# A nanobody against a DUF971 protein: charge, backbone and nonpolar contact

A site that mixes charged side chains, nonpolar patches and exposed backbone poses a problem of compensation. Every polar group that a binder covers gives up water and needs a new partner, while the nonpolar patches call for a close fit. The target here, a DUF971 domain-containing protein from Chloroflexota, presents such a site across helices, strands and loops. The structures and effects that follow are computed from a structural model, and although plausible, they remain untested by experiment.

Target sequence: MTTDQKQTPLDIAIDLKQSEVRIKWQDGHTSVYALDFLRKNCPCALCEEERKKAEATPMYVMSPDLANALGELDPSRPAEKVGQYALQFFWTDGHRSGIYTYAYLRQLG

Starting nanobody sequence: QVQLVESGGGLVQAGGSLRLSCTASGRTFSVLESAWFRQAPGKEREFLATVEWITDTTYYMDSVKGRFTISRDKGKNTVYLQMDSLKPEDTAVYYCTADDISPPWIRYWGQGTQVTVSS

Modelled complex:
């Protein structure tokens, strides 16, 4: 993954009480992500396919997993670093396949 | 250029098994996530399973859980779908995907391999 200063985290804080993730980047920018926003923007193949279907037809009914995604993390293990390039979040709905690269996170906000 | 190539499809009797393979050809890249989809005639494409390559984390749709197993082999840069207890309703074209870790984070798709399950 890229090691660009814009995409290099200095500090990652997961605030379960405020339901947000905050990342301070090496270039001085700070990103704040609501957990429900992160969940709805999960980059995995399933979530992307469902978003594409929903955009293509307004009457599309999303799978129960996506329709009921609450953006809540497992408090005992909310996230884990994947190498030096990504985070994996452990959602209470059991969805674990979304790996958010730091480049993707920076693109999100 | 990157191409994903599926193989291992074919005709099999109900109750049988097949193992699908998906390998990148052309420029190699580090894979973040691989997935399998299928599309039966006249139906929308259906997600089946995914694996994250570093942590080996998997996820399956209920329709295939317990019957299908996704796995990957980093040494061969290959993802597999082991399909057991096949049913006629599993008849479809099966597609694999692989995500490039590097920007711009392209999700590559294979051209598909036909699986036909006869009763």
């Amino acid at each position: 993954m890229t090691t660009d200063q814009k995409q290099t985290p200095l500090d990652i804080a997961i605030d379960l009480k405020q339901s947000e993730v905050r990342i301070k980047w090496q270039d001085g920018h700070t990103s704040v992500y609501a957990l429900d926003f992160l969940r709805k923007n999960c980059p995995c193949a399933l979530c992307e396919e469902e978003r594409k279907k929903a955009e293509a037809t307004p009457m599309y009914v999303m799978s129960p997993d996506l329709a009921n995604a609450l953006g809540e993390l497992d408090p005992s293990r909310p996230a884990e670093k994947v190498g030096q390039y990504a985070l994996q979040f452990f959602w209470t709905d059991g969805h674990r396949s979304g790996i958010y690269t730091y480049a993707y996170l920076r693109q999100l906000g | 250029q990157v191409q994903l190539v599926e193989s291992g499809g074919g005709l099999v009797q109900a109750g049988g098994s097949l193992r699908l393979s998906c390998t990148a050809s052309g420029r190699t890249f580090s894979v973040l996530e691989s997935a399998w989809f299928r599309q039966a005639p006249g139906k929308e494409r259906e997600f089946l399973a995914t694996v994250e390559w570093i942590t080996d984390t998997t996820y399956y749709m209920d329709s295939v859980k317990g019957r299908f197993t996704i796995s990957r082999d980093k040494g061969k840069n290959t993802v597999y779908l082991q399909m057991d207890s096949l049913k006629p309703e599993d008849t479809a074209v099966y597609y694999c995907t692989a995500d490039d870790i590097s920007p711009p984070w392209i999700r590559y798709w294979g051209q598909g391999t036909q699986v036909t399950v006869s009763s």

Numbering runs sequentially along each chain, not by an antibody scheme. Each round makes one mutation in the best design so far and is compared with that design.

## CDR2 and CDR3 beside the target's strands

Round 1 changes I to F at position 54, in CDR2, and is predicted to leave binding about the same. The isoleucine rests against target V82 and Y85, whereas the phenylalanine keeps only V82. Elsewhere, binder W105 gains contact with target T101. The larger ring brings no net advantage, and the starting sequence remains the best design so far.

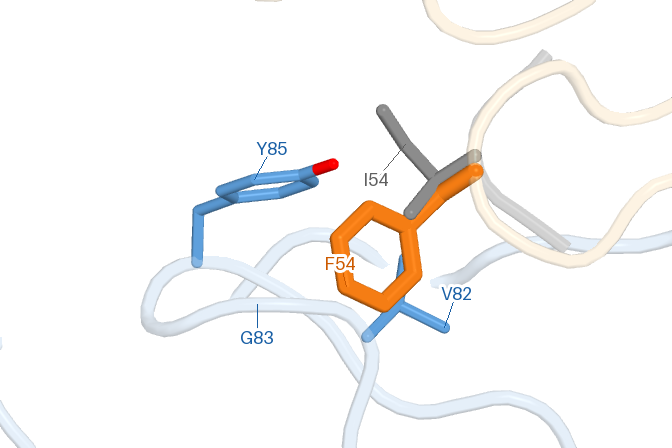
I to F at position 54, with the old side chain in gray, the new one in orange and target V82, G83 and Y85 in blue. Each close-up shows one of several predicted models, with close polar atoms joined by dashes; the description keeps to bonds found in a majority of the models.

In round 2, I to V at position 101, in CDR3, makes no appreciable difference to predicted binding. Isoleucine lies against target Y85, which the shorter valine only grazes. Close packing on this ring therefore seems to contribute little, and the isoleucine stays.

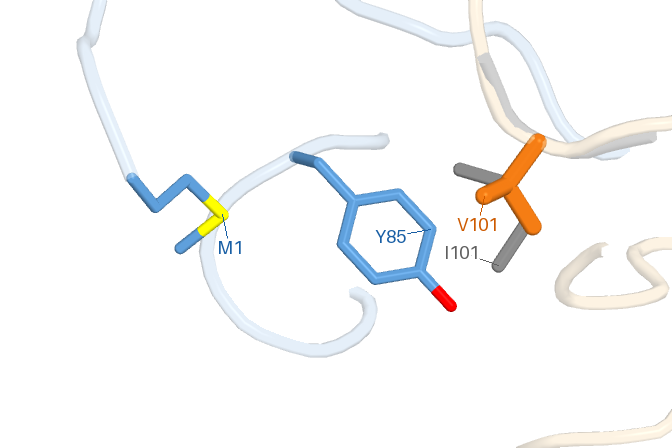
I to V at position 101, with target M1 and Y85.

Round 3 tries S to T at position 102, and predicted binding is essentially unchanged. Neither side chain makes a lasting contact with the target, so the added methyl group presumably has nothing to engage. Serine is retained.

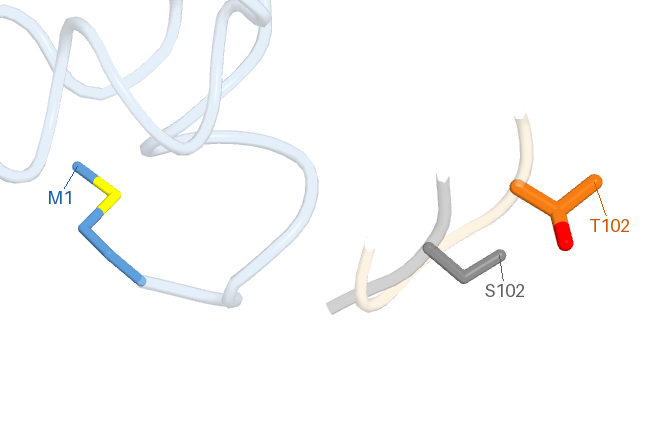
S to T at position 102, with target M1.

With I to R at position 101, the round 4 design is predicted to bind far worse and is discarded. In place of the isoleucine's contact with target Y85, the model gives no reliable arrangement of the complex. Since valine is tolerated, weaker packing alone is an unlikely cause. More probably, a long, charged side chain fits poorly in these nonpolar surroundings.

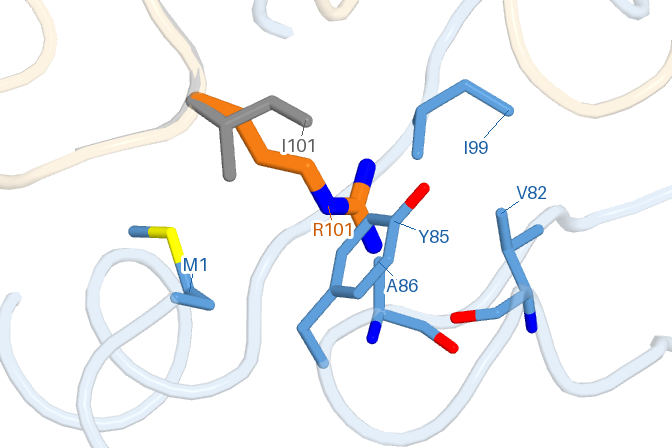
I to R at position 101, laid onto the earlier design's pose, with target V82, Y85, A86 and I99.

Round 5 makes the mutation I to V at position 54, with little effect on predicted binding. Like phenylalanine, valine holds on to target V82 and loses Y85. This position appears to accept nonpolar side chains of quite different sizes, and the starting design stands.

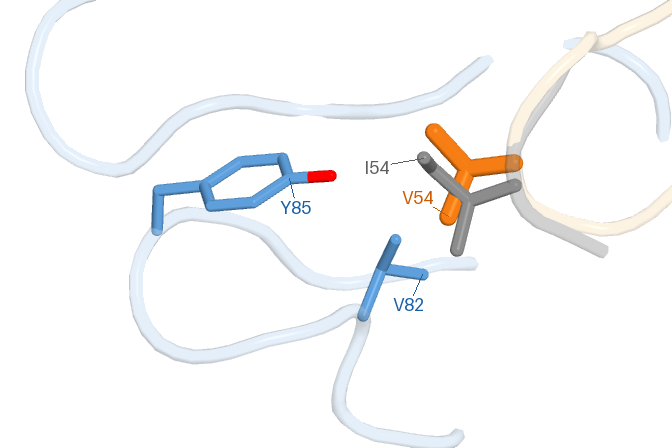
I to V at position 54, with target V82 and Y85.

T to N at position 57, in round 6, is also predicted to bind about as well as the best design so far. The CDR2 threonine hydrogen-bonds to target Q88 and leans on R96, while asparagine only brushes them. Binder E52, however, gains hydrogen bonds to target Q88 and the backbone of G98, along with contact to S97. This neighbor may make up for the loss. The mutation is not carried forward.

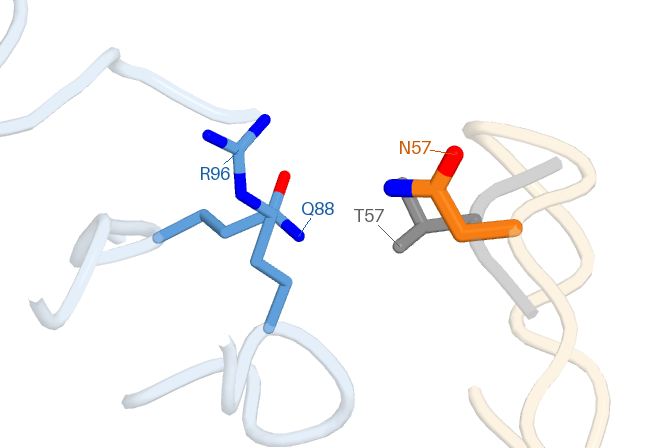
T to N at position 57, with target Q88 and R96.

## The loop and helix from target P43 to E48

Round 7 changes R to K at position 107, in CDR3, and is predicted to impair binding. Arginine forms a salt bridge with target E48, hydrogen-bonds to the backbone of P43 and lies against A45. Lysine preserves only the salt bridge, and new contacts from binder F47 to target A45 and binder M61 to target L46 do not offset the loss. The broad guanidinium group can probably serve several partners more easily than lysine's compact amine, so arginine stays.

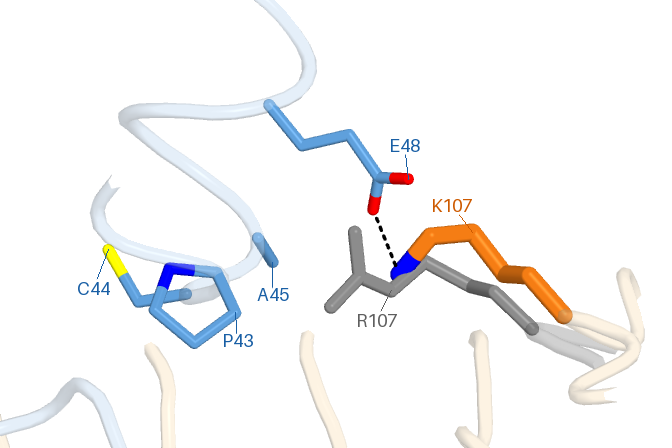
R to K at position 107, with target P43, C44, A45 and E48.

In round 8, R to T at position 107 is predicted to impair binding severely. The model no longer places the nanobody with confidence. Threonine has neither the charge to pair with target E48 nor, presumably, the reach to meet P43, which would explain why it fares worse than lysine. It is dropped.

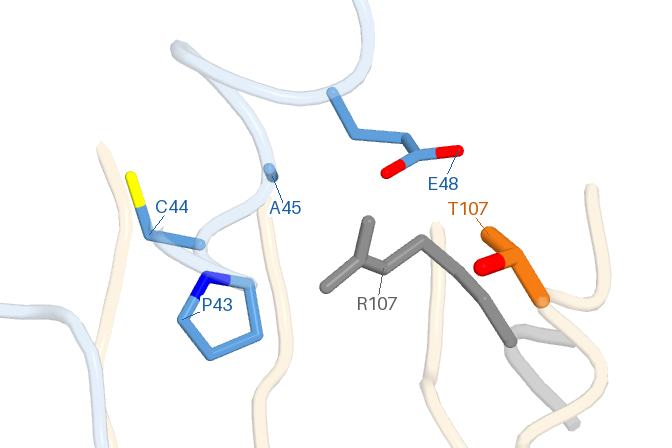
R to T at position 107, with target P43, C44, A45 and E48.

Round 9 introduces E to H at position 33, in CDR1, and the design is predicted to bind much worse. The glutamate sits against target C44 and hydrogen-bonds to the backbone of A45, but with histidine no dependable binding geometry emerges. A45 lies where a helix begins, and backbone NH groups at such places are good partners for a carboxylate. A rigid, largely neutral ring is probably a poor substitute, and the glutamate is kept.

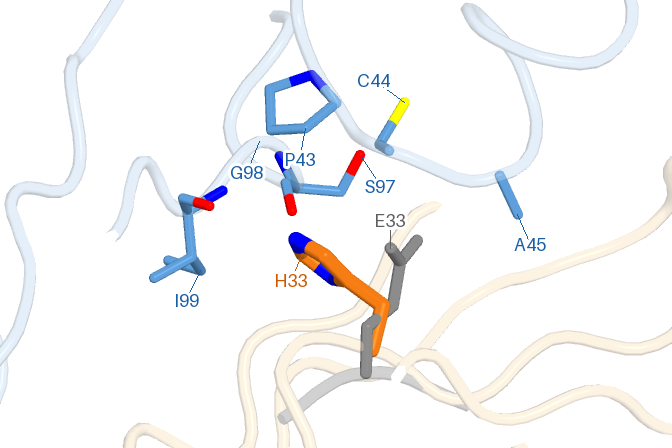
E to H at position 33, laid onto the earlier design's pose, with target P43, C44, A45 and S97.

E to D at position 33, in round 10, is likewise predicted to impair binding greatly and is rejected. The placement of the nanobody again becomes uncertain. Aspartate has the same charge but is one methylene shorter, which suggests that the carboxylate must be delivered at the right distance from the backbone of target A45.

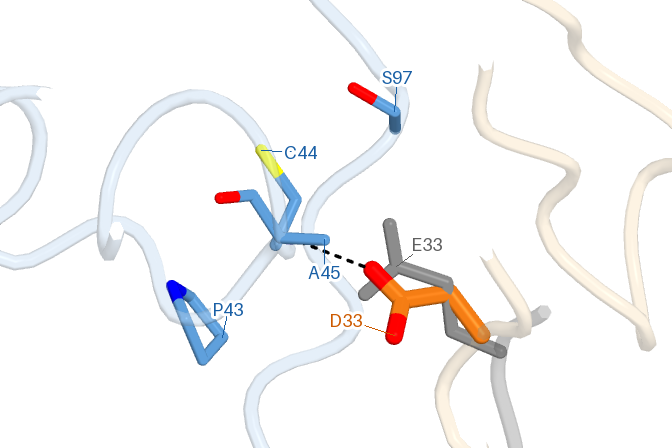
E to D at position 33, with target P43, C44, A45 and S97.

Round 11 tests T to S at position 97, at the base of CDR3, and predicted binding holds level. Either residue makes only glancing contact with target A45, so the methyl group seems dispensable. The starting design is still the best design so far.

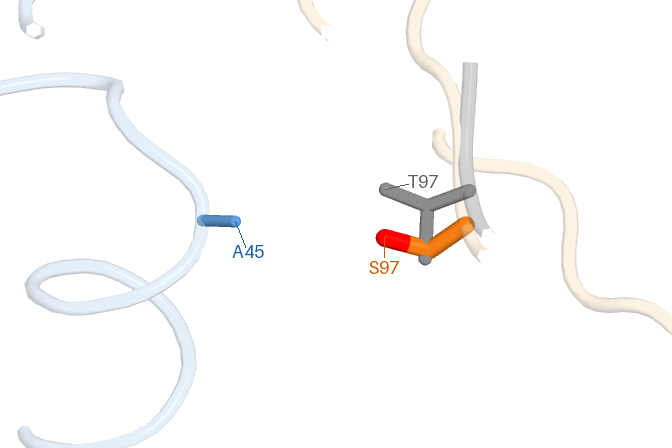
T to S at position 97, with target A45.

## Around target I99, T101 and A103

In round 12, W to E at position 105 is predicted to improve binding. The CDR3 tryptophan rests on target A103, whereas the glutamate hydrogen-bonds to target T101. A carboxylate is a good acceptor for a threonine hydroxyl, and this directed interaction may be worth more than a large ring laid on a small alanine. The variant becomes the best design so far, and later rounds carry binder E105.

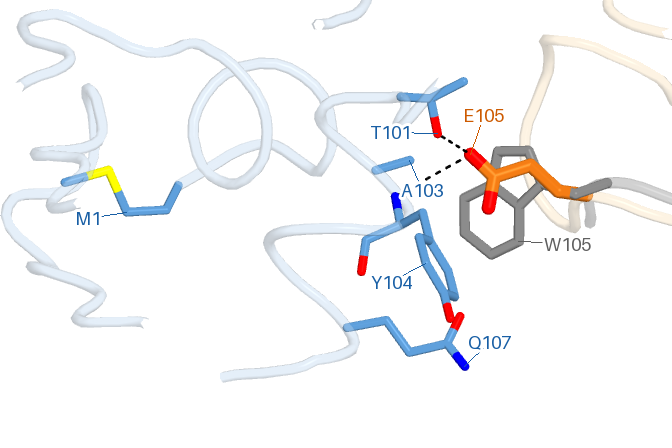
W to E at position 105, with target T101, A103 and Y104.

Round 13 changes L to Y at position 32, in CDR1, and the result is predicted to bind far worse. Tyrosine still contacts target I99, as leucine does, but there are losses elsewhere. Binder E33 no longer packs against target A45, binder T57 loses its hydrogen bond to target Q88, and binder P103 leaves target A103. Such scattered changes suggest that the bulkier ring shifts the nanobody on the surface. Leucine remains.

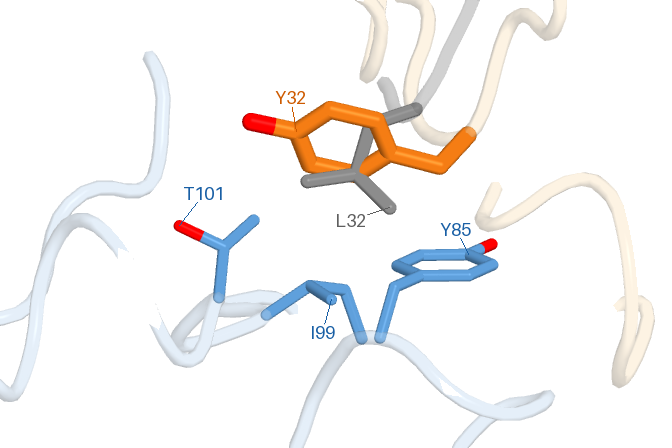
L to Y at position 32, with target Y85, I99 and T101.

## The helical face around target A45, L46 and E48

With Y to N at position 59, round 14 is predicted to impair binding sharply. The CDR2 tyrosine lays its ring on target L46 and hydrogen-bonds to target D65, while the asparagine variant yields no trustworthy complex. Asparagine can form hydrogen bonds, but it probably lacks both the reach and the nonpolar surface needed here. This mutation cannot separate the two roles, and tyrosine is kept.

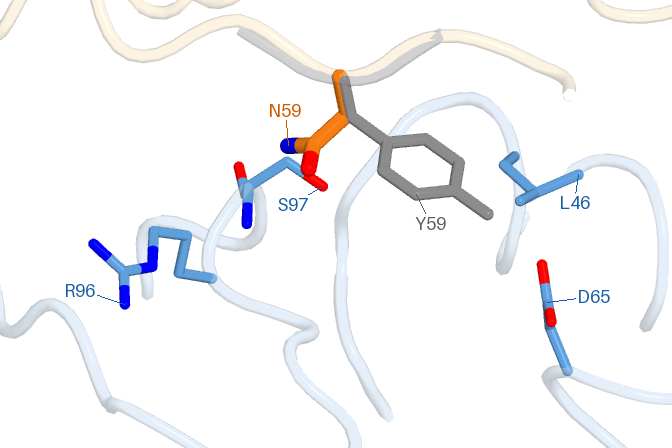
Y to N at position 59, laid onto the earlier design's pose, with target L46, D65, R96 and S97.

Round 15 tries R to Y at position 107, and this design too is predicted to bind far worse. Tyrosine keeps the hydrogen bond to the backbone of target P43 and the packing on A45, and it adds a hydrogen bond to the A45 backbone. It gives up the salt bridge and packing with E48. Taken with lysine and threonine, this suggests that positive charge matters most and that arginine's other contacts add to it. Arginine stays.

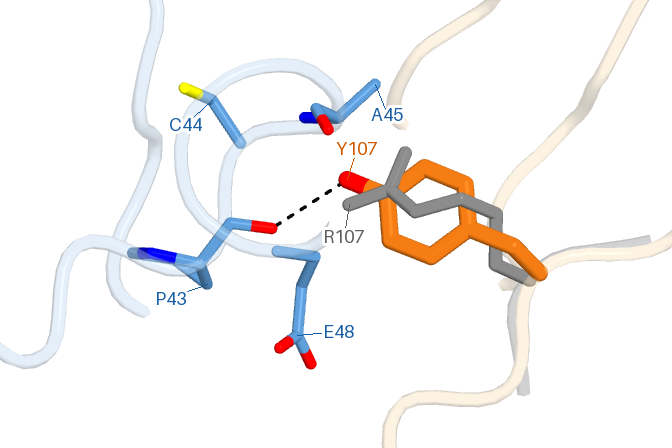
R to Y at position 107, with target P43, C44, A45 and E48.

In round 16, D to K at position 99 gives a design that is predicted to bind better. The CDR3 aspartate has no persistent target contact, whereas lysine forms a salt bridge with target E48 and hydrogen-bonds to the backbone of P43. Binder R107 gives up its own bond to P43, and binder R45 comes close to the like-charged target K52. Replacing a negative charge with a positive one near target E48 apparently outweighs these costs. This variant, with K99 and E105, becomes the best design so far.

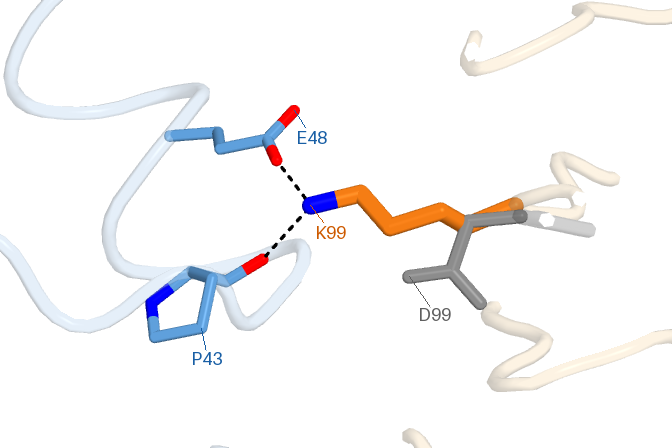
D to K at position 99, with target P43 and E48.

## Contacts at target Y85, A45 and V82

Round 17 makes the mutation I to L at position 101, with no real change in predicted binding. Leucine lies against target Y85 just as isoleucine does. Together with valine and arginine, it suggests that aliphatic character matters more here than exact shape. The mutation is not adopted.

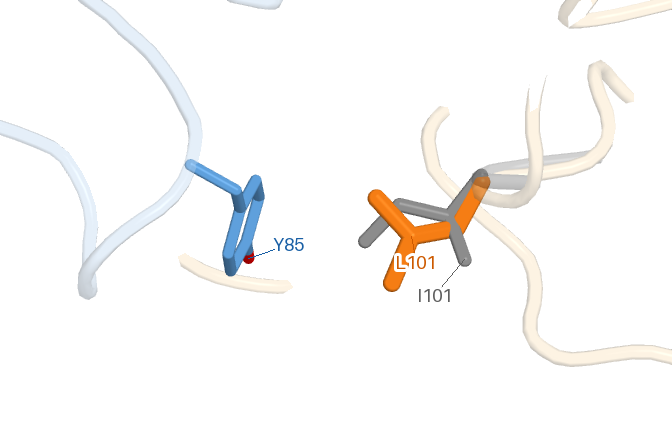
I to L at position 101, with target Y85.

In round 18, E to T at position 33 is predicted to impair binding heavily. Glutamate packs against target C44 and A45 and bonds to the A45 backbone, but threonine keeps no stable contact with the target. As with histidine and aspartate, the likely reason is that it lacks glutamate's combination of reach and charge. Glutamate is retained.

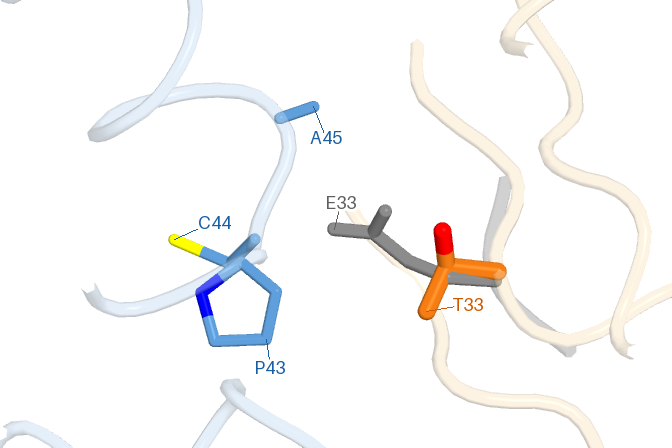
E to T at position 33, with target P43, C44 and A45.

Round 19 repeats I to F at position 54, now alongside K99 and E105, and predicted binding is again about the same. Isoleucine in this design contacts only target V82, and phenylalanine adds G83. The extra contact seems to be worth little, so isoleucine stays.

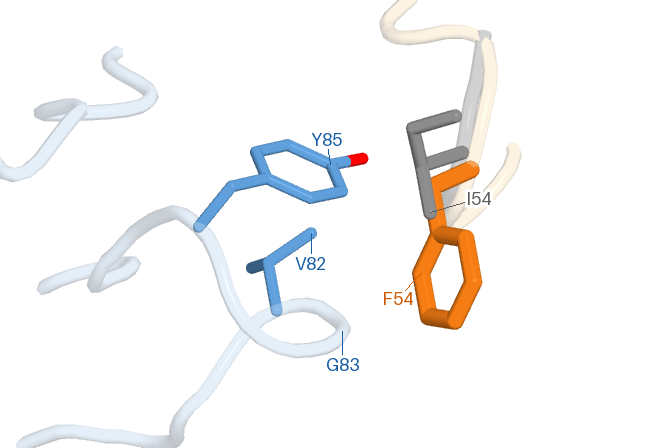
I to F at position 54, with target V82, G83 and Y85.

## The interface as a whole

The best design overall is that of round 16, which carries W to E at position 105 and D to K at position 99. It is predicted to bind far better than the starting nanobody, although the modelled interface is only moderately confident.

Final nanobody sequence: QVQLVESGGGLVQAGGSLRLSCTASGRTFSVLESAWFRQAPGKEREFLATVEWITDTTYYMDSVKGRFTISRDKGKNTVYLQMDSLKPEDTAVYYCTAKDISPPEIRYWGQGTQVTVSS

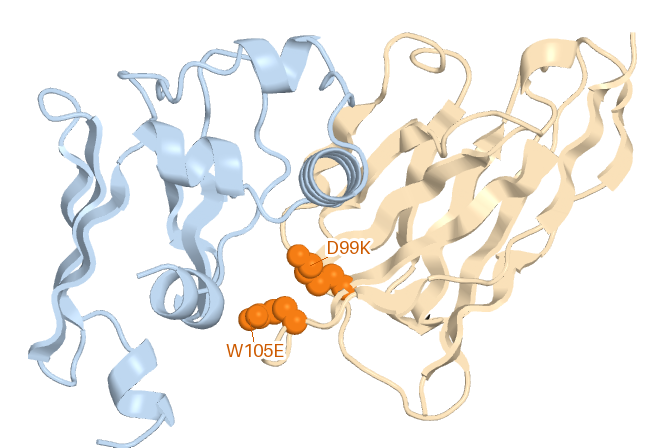
The final complex, with the target in pale blue, the binder in pale orange and the side chains that differ from the start as orange spheres.

The predictions favor a binder that meets the target's P43 to E48 segment with precisely placed charges: glutamate at binder position 33 for the A45 backbone, and lysine at 99 and arginine at 107 for E48. They also favor tyrosine at 59 between target L46 and D65, leucine at 32 against target I99, and glutamate over tryptophan at 105 beside target T101. Binder framework residues F37, R45 and F47 also contact the target's helical face, but their importance is untested.

There is more latitude near target V82 and Y85, where binder position 54 accepts small or large nonpolar residues and 101 accepts aliphatic ones. Conservative changes at binder positions 57, 97 and 102 make little predicted difference. The predictions argue against arginine at 101, a bulky ring at 32, a short polar residue at 59, shortening or neutralizing the glutamate at 33, and replacing the arginine at 107, especially with an uncharged side chain.